# Fitting a nanobody to a Uma2 family endonuclease

How does a binder get a specific grip on a surface that is mostly hydrocarbon? That was the problem at this site on a Uma2 family endonuclease from Chloroflexota. A helical stretch offered leucine, isoleucine and small alanines among a few acidic residues, while nearby strands added leucines, a threonine and a tryptophan.

The target sequence: MAEITWDLLIAADEAGIKLEIVNGLTTWETFPAARHQKAVYRIQQTIHRIEQSIKPGTNDSSCGCYHYADIYIRFPDGSFKRPDISVYCQDLEDSDEATSEIPEAVIEVVSKGYEAKDAEPSRLFYLSQGVKDVIVYDPVTQAVSHTRRSGTKRLVSPVTILLECGCQAIV

The starting nanobody: QVQLQESGGGLVQAGGSLRLSCAASGSVSSFSSVGWYRQAPGKQREFVAISIGIYNLYAGSVKGRFTISRDNAKNTVYLQMNSLEPEDTAVYYCNVEHAGRAYWGQGTQVTVSA

Predicted structure:
């Protein structure tokens, strides 16, 4: 078994390729288009803490709802993913390497050539690694899927999504 | 199922060249990726070169000296290694991905003497 090193991911990034590694297998995408980037930007602007989730005396009632675009995450099984948007309750430390912190939620925006149907393995992967909410949005069809351990809901954008961590996003 | 067989390794003096070959039992044009990794004694296996789609990617330590290629007619993947250095001494492994699975060769020894 060969471990995929950070050097491979750096080489891919230098070539303009978004490379992800799941269970030792590679997947890749080329440059994102404006439609994809507009959707990512729009969604990120809507992410904030739900005021009703703050109750006196509850533990960790103040999720910070920090969110990052397009960062590498190293998961416990050694896989590397680079989701379009990742949501965290605490701010990440600055680093030039992938974070090992598991996000509360990920939001993927389907790009041209990569349909929402092709995201099923990614949804199952994220849940298996401890991500609580996985959202996939197709900006062409306006289809939204919201997946939790309990199952997947199929929705139509625009839609407000309430995350388990106490944050909300309008997809 | 894909079977891979590396060849072309051997002993070479620093500054020399070798071409490694990886013969595949399947069509190399159908592989989603093909690549070369290496492992020196006592070290972890490390990335050397990979061909994904139209892109060829290289580890920084070999960039400019090594070239990966495919020959679809011969169902063979190559690694041309020029300007070899003693630090390139390792067992070199061919790797391919096909139909959601990764396959590895048994490796070929490359030894670069000072």
């Amino acid at each position: 078994m060969a471990e995929i090193t950070w050097d491979l991911l750096i080489a891919a990034d230098e070539a303009g390729i978004k490379l992800e590694i799941v269970n030792g297998l590679t997947t890749w995408e080329t440059f994102p288009a404006a439609r994809h980037q507009k959707a990512v930007y729009r969604i990120q602007q809507t992410i904030h803490r739900i005021e009703q989730s703050i109750k006196p005396g509850t533990n960790d009632s103040s999720c910070g709802c920090y969110h990052y675009a397009d960062i590498y995450i190293r998961f416990p099984d050694g896989s590397f993913k680079r989701p379009d948007i990742s949501v965290y309750c605490q701010d990440l430390e600055d680093s030039d390497e992938a974070t090992s912190e598991i996000p509360e939620a990920v939001i993927e925006v389907v790009s041209k050539g990569y349909e929402a149907k092709d995201a099923e393995p990614s949804r199952l992967f994220y849940l298996s690694q401890g991500v609580k909410d996985v959202i996939v949005y197709d900006p062409v069809t306006q289809a939204v899927s919201h997946t939790r351990r309990s199952g997947t809901k199929r929705l139509v954008s625009p839609v407000t999504i309430l995350l388990e961590c106490g944050c909300q996003a309008i997809v | 199922q894909v079977q891979l067989q590396e060849s072309g390794g051997g002993l070479v003096q620093a500054g020399g060249s070798l071409r490694l070959s990886c013969a595949a039992s399947g069509s190399v044009s159908s592989f989603s990726s093909v690549g070369w990794y290496r492992q020196a004694p006592g070290k972890q296996r490390e990335f050397v070169a990979i061909s994904i789609g139209i892109y060829n990617l290289y580890a920084g330590s070999v960039k400019g000296r090594f070239t990966i290629s495919r020959d679809n007619a011969k169902n063979t993947v190559y690694l041309q290694m020029n300007s070899l250095e003693p630090e390139d001494t390792a067992v070199y492994y061919c790797n391919v991905e096909h139909a959601g699975r990764a396959y590895w060769g048994q490796g070929t020894q490359v030894t670069v003497s000072a």

Residues are numbered sequentially along each chain, without an antibody numbering scheme. All structures and binding outcomes here came from computation, and none was measured.

At the outset, the nanobody's framework residues Tyr37 and Phe47 lay against the target helix, and its Lys63 formed a salt bridge with target Glu14. In the second binding loop, CDR2, Ile52, Tyr55 and Leu57 covered a patch running from the helix to target Trp28. In CDR3, Glu97 met target Leu25 and Thr26. Each candidate was made from, and compared with, the best design so far, called the parent.

## 1. I54G

With I54G, predicted binding was essentially unchanged. Neither isoleucine nor glycine at this CDR2 position kept a steady contact with the target, so there was probably little to lose. Binder Tyr55 slipped off target Trp28 and the Lys63 salt bridge disappeared, at no evident cost. The starting design remained the parent.

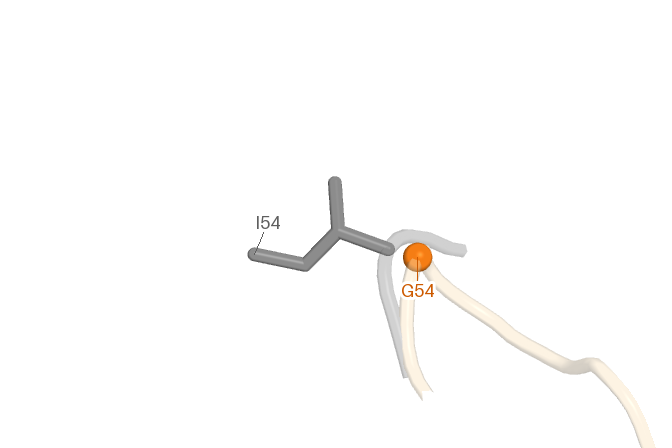
I54G, with no target residue near enough to draw; close-ups show the old side chain in gray, the new in orange and target residues in blue. The close-ups each come from a single predicted structure, whose polar contacts are dashed; the text counts only contacts that most of the models share.

## 2. L57H

L57H was predicted to bind far more weakly. The leucine had rested on target Ala11, Ala12 and Ile17, whereas the histidine candidate could not be placed reliably. A polar ring may be a poor match for side chains that offer no hydrogen bonds, though there were no new contacts to confirm this.

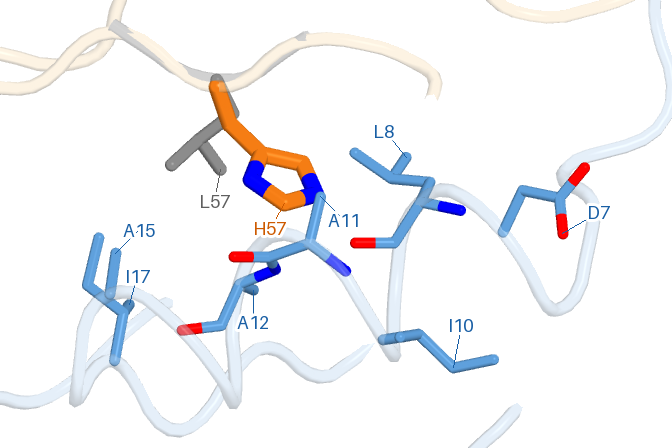
L57H laid onto the parent's pose, near target Leu8, Ala11, Ala12 and Ile17.

## 3. L57F

L57F came out far behind in the prediction. Again, no trustworthy arrangement of the complex emerged to replace leucine's contacts. Since phenylalanine is thoroughly nonpolar, the result suggested that shape mattered here as well as greasiness. Leu57 stayed.

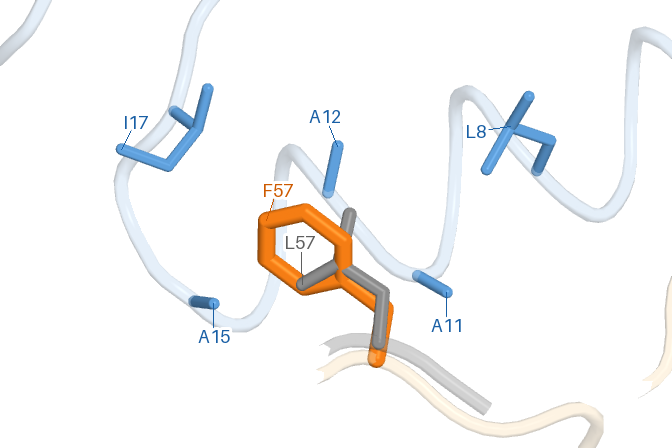
L57F beside target Leu8, Ala11, Ala12, Ala15 and Ile17.

## 4. I50V and I52L

Together, I50V and I52L in CDR2 were predicted to improve binding. Ile50 had only grazed target Leu8, but the smaller valine settled against it, while Leu52 kept isoleucine's contact with target Trp28. Elsewhere, binder Tyr55 left target Trp28, binder Leu57 left target Ile17, and the Lys63 salt bridge was lost.

The loop may have seated more comfortably, although neither mutation could be credited alone. This candidate became the parent.

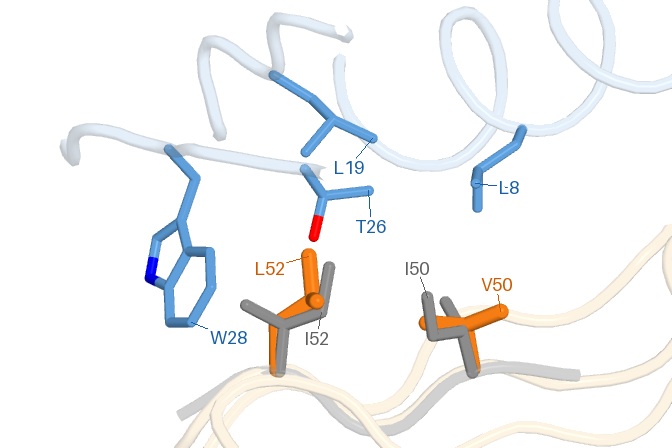
I50V and I52L with target Leu8, Leu19, Thr26 and Trp28.

## 5. Y55V

The Y55V candidate was predicted to bind more tightly. Tyrosine had reached target Ile17 and Thr30, and valine kept only Ile17. The gains appeared elsewhere: binder Ile54 now met target Trp28, binder Leu57 reached target Leu8, and framework Trp104 touched target Met1. Removing a bulky ring plausibly let other side chains close in. Val55 was carried forward.

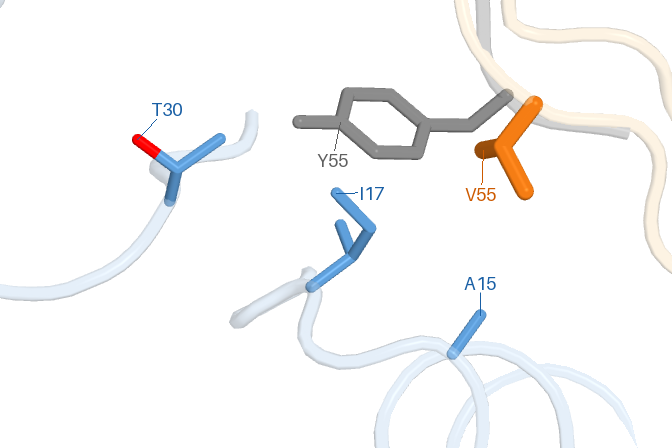
Y55V with target Ala15, Ile17 and Thr30.

## 6. I54F

I54F was expected to hurt binding. Like the isoleucine, phenylalanine lay against target Trp28, and it also extended to Ile17. However, binder Val55 lost its own hold on that same Ile17, so the ring seemed to displace a neighbor. The parent kept Ile54.

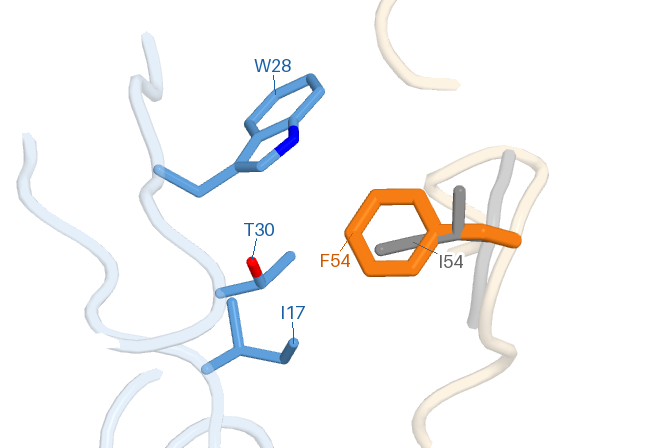
I54F with target Ile17, Trp28 and Thr30.

## 7. L52V

L52V was predicted to impair binding severely and was dropped. Valine still touched target Trp28, but binder Ile54 no longer did, and binder Trp104 parted from target Met1. Valine is a carbon shorter than leucine and branches nearer the backbone, so reaching the tryptophan may have pulled the nanobody out of position.

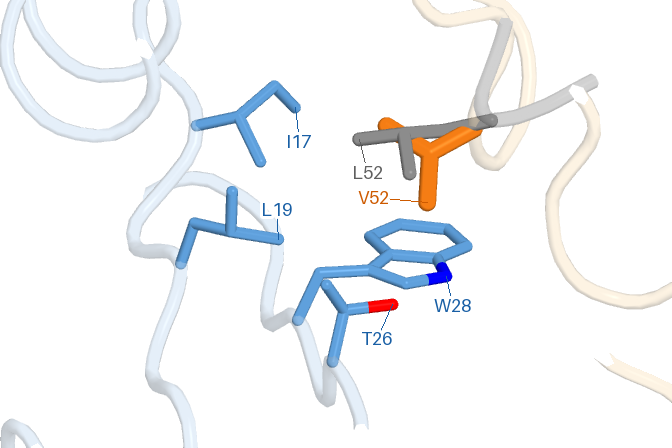
L52V with target Ile17, Leu19, Thr26 and Trp28.

## 8. S33T

S33T, in CDR1, came out ahead in the prediction. Serine had hardly reached target Thr26, whereas threonine formed a hydrogen bond with it. Both carry a hydroxyl, but threonine's extra methyl group may have held it in a more useful direction. Thr33 joined the parent.

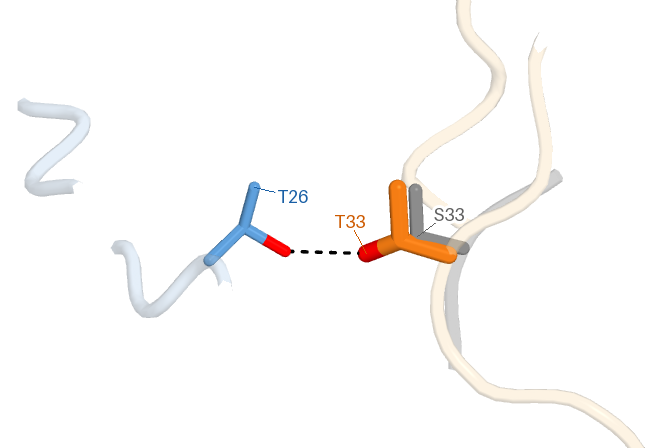
S33T beside target Thr26.

## 9. L57F

On this newer parent, L57F was predicted to bind more weakly. Phenylalanine retained leucine's contacts with target Leu8, Ala11 and Ala12 and added Ala15 and Ile17, yet binder Ile54 came off target Trp28. The larger ring perhaps gained its wider footprint by disturbing the rest of the loop. Leucine was retained.

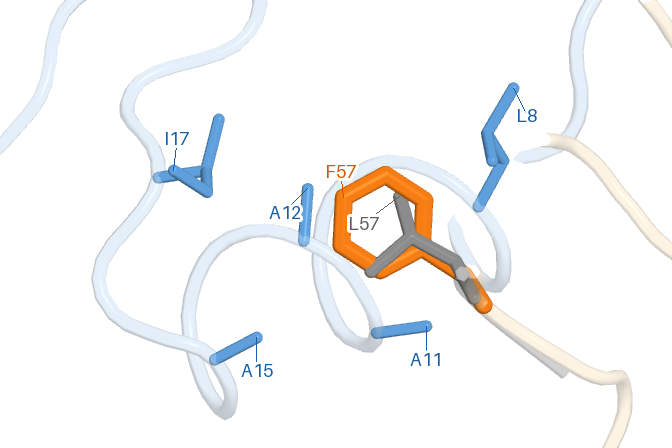
L57F among target Leu8, Ala11, Ala12, Ala15 and Ile17.

## 10. L57P and R101K

The candidate combining L57P and R101K fell far behind in the prediction and was set aside. Proline stayed on target Ala11 and Ala12 but lost Leu8, while binder Val55 picked up target Ala15. In CDR3, lysine merely brushed target Leu25, as arginine had. Proline, being short and restricting the backbone, was the likelier cause, but this pair alone could not establish that.

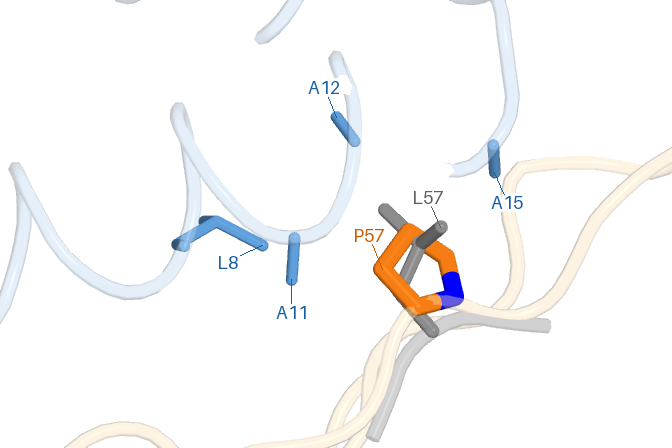
L57P with target Leu8, Ala11, Ala12 and Ala15.

## 11. E97L

E97L was expected to hurt binding badly. Glutamate had lain against target Leu25 and Thr26, hydrogen bonding to both the backbone and the side chain of Thr26. With leucine, the model found no dependable placement for the nanobody. A hydrocarbon side chain cannot make those bonds, which suggested that they anchored this edge of the interface. Glu97 stayed.

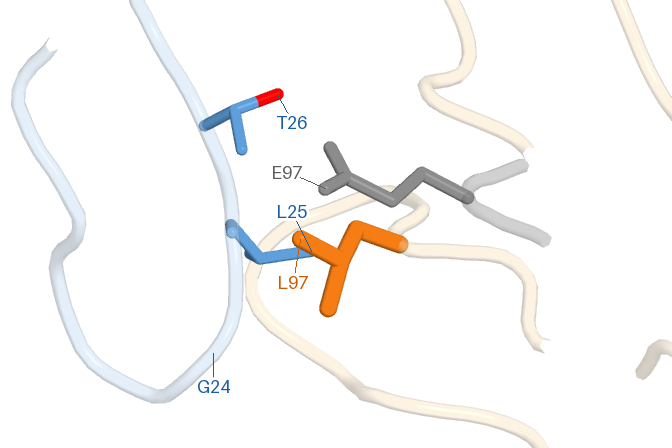
E97L laid onto the parent's pose, beside target Gly24, Leu25 and Thr26.

## 12. R101K

By itself, R101K left predicted binding about where it was, and the parent stood. Both positively charged side chains only skimmed target Leu25. This also pointed to proline as the source of the large loss when the two mutations were paired.

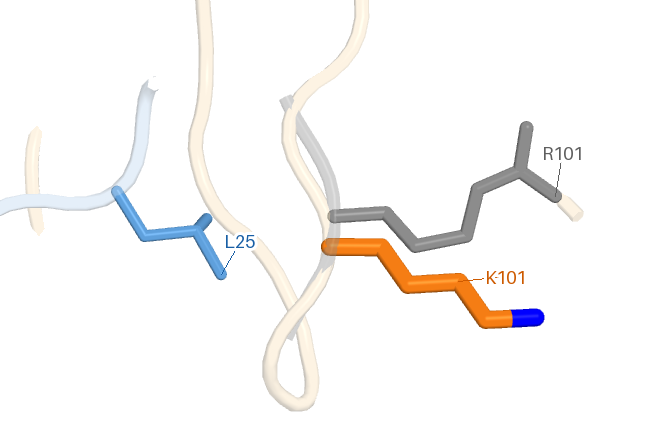
R101K near target Leu25.

## 13. A102W

A102W, in CDR3, was predicted to bind much more weakly and was not kept. Alanine had made only glancing contact with target Gly24 and Leu25. Tryptophan pressed against Gly24 and hydrogen bonded to its backbone, and binder Val55 gained target Trp28. But binder Glu97 lost its packing and its hydrogen bonds with target Thr26. The new contacts apparently could not repay the loss of that anchor.

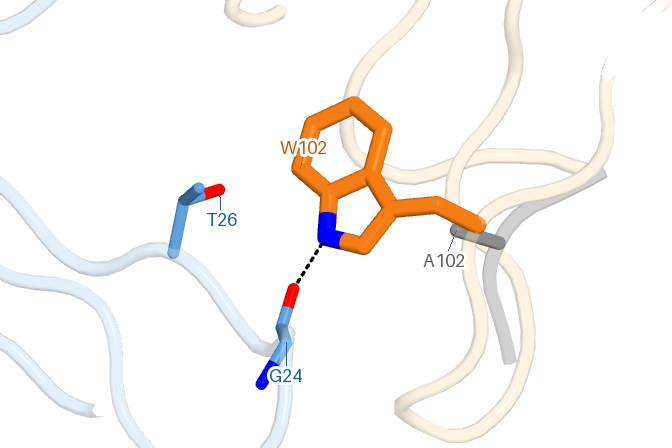
A102W with the parent laid onto the new pose, near target Gly24 and Thr26.

## 14. T33S and V55H

T33S with V55H was predicted to impair binding greatly. Returning to serine gave up the hydrogen bond to target Thr26. Histidine kept target Ile17 and added Trp28, but binder Ile54 lost Trp28 and binder Leu57 lost target Leu8. Both mutations may have contributed, in unknown shares, and neither was adopted.

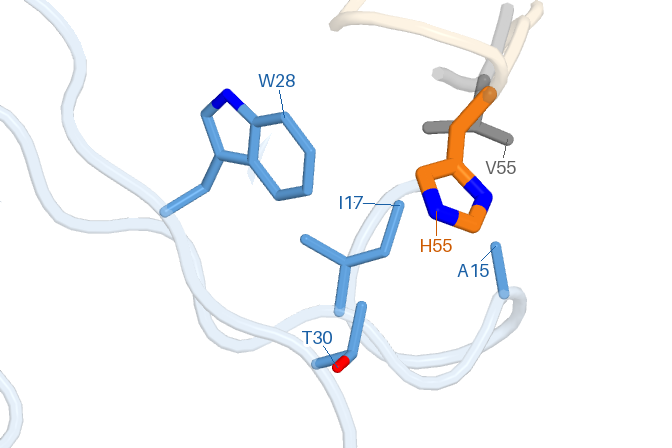
V55H with target Ala15, Ile17, Trp28 and Thr30.

## 15. L52I and V55Y

L52I and V55Y, which restored two starting residues, came out behind in the prediction. Ile52 still met target Trp28, and Tyr55 spread from target Ile17 onto Trp28 and Thr30, while binder Ile54 lost its contact with Trp28. This fitted the idea that a ring at position 55 crowded its neighbor, although the two mutations were not separated. The parent stood.

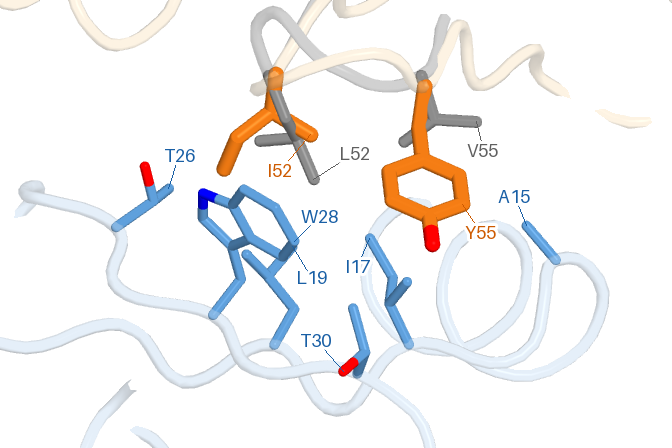
L52I and V55Y with target Ile17, Leu19, Trp28 and Thr30.

## What the target asked of a binder

The best design overall was candidate 8, carrying S33T, I50V, I52L and Y55V. It was predicted to bind far more tightly than the start, with moderate confidence in the modelled interface.

Its sequence: QVQLQESGGGLVQAGGSLRLSCAASGSVSSFSTVGWYRQAPGKQREFVAVSLGIVNLYAGSVKGRFTISRDNAKNTVYLQMNSLEPEDTAVYYCNVEHAGRAYWGQGTQVTVSA

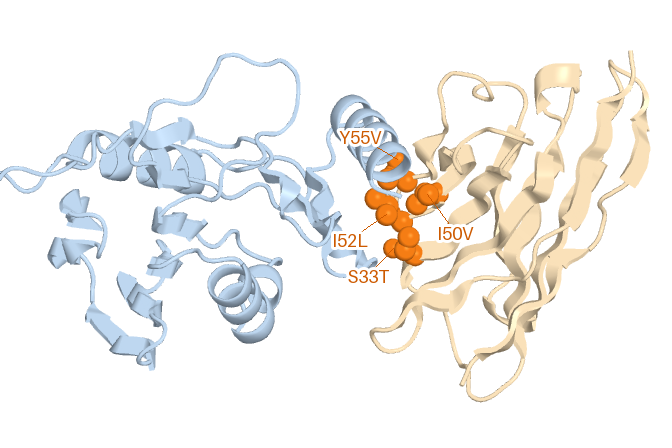
The final complex, with the target in pale blue, the binder in pale orange and side chains that differ from the start as orange spheres.

The predictions favored a CDR2 lined with modest aliphatic side chains: Val50 on target Leu8, Leu52 and Ile54 on target Trp28, Val55 on target Ile17, and Leu57 across target Leu8, Ala11 and Ala12. The framework aromatics Tyr37, Phe47 and Trp104 covered the target's helix and first residue, but were never varied. Beside this nonpolar patch, the predictions favored hydrogen bonding partners for target Thr26, supplied by the binder's Thr33 and Glu97.

They disfavored rings at binder positions 54, 55 and 57, shortening Leu52 to valine, a nonpolar replacement for Glu97, and tryptophan's bulk at position 102. Larger side chains repeatedly touched more of the target while costing another residue its contact, and predicted binding was best when each left room for its neighbors.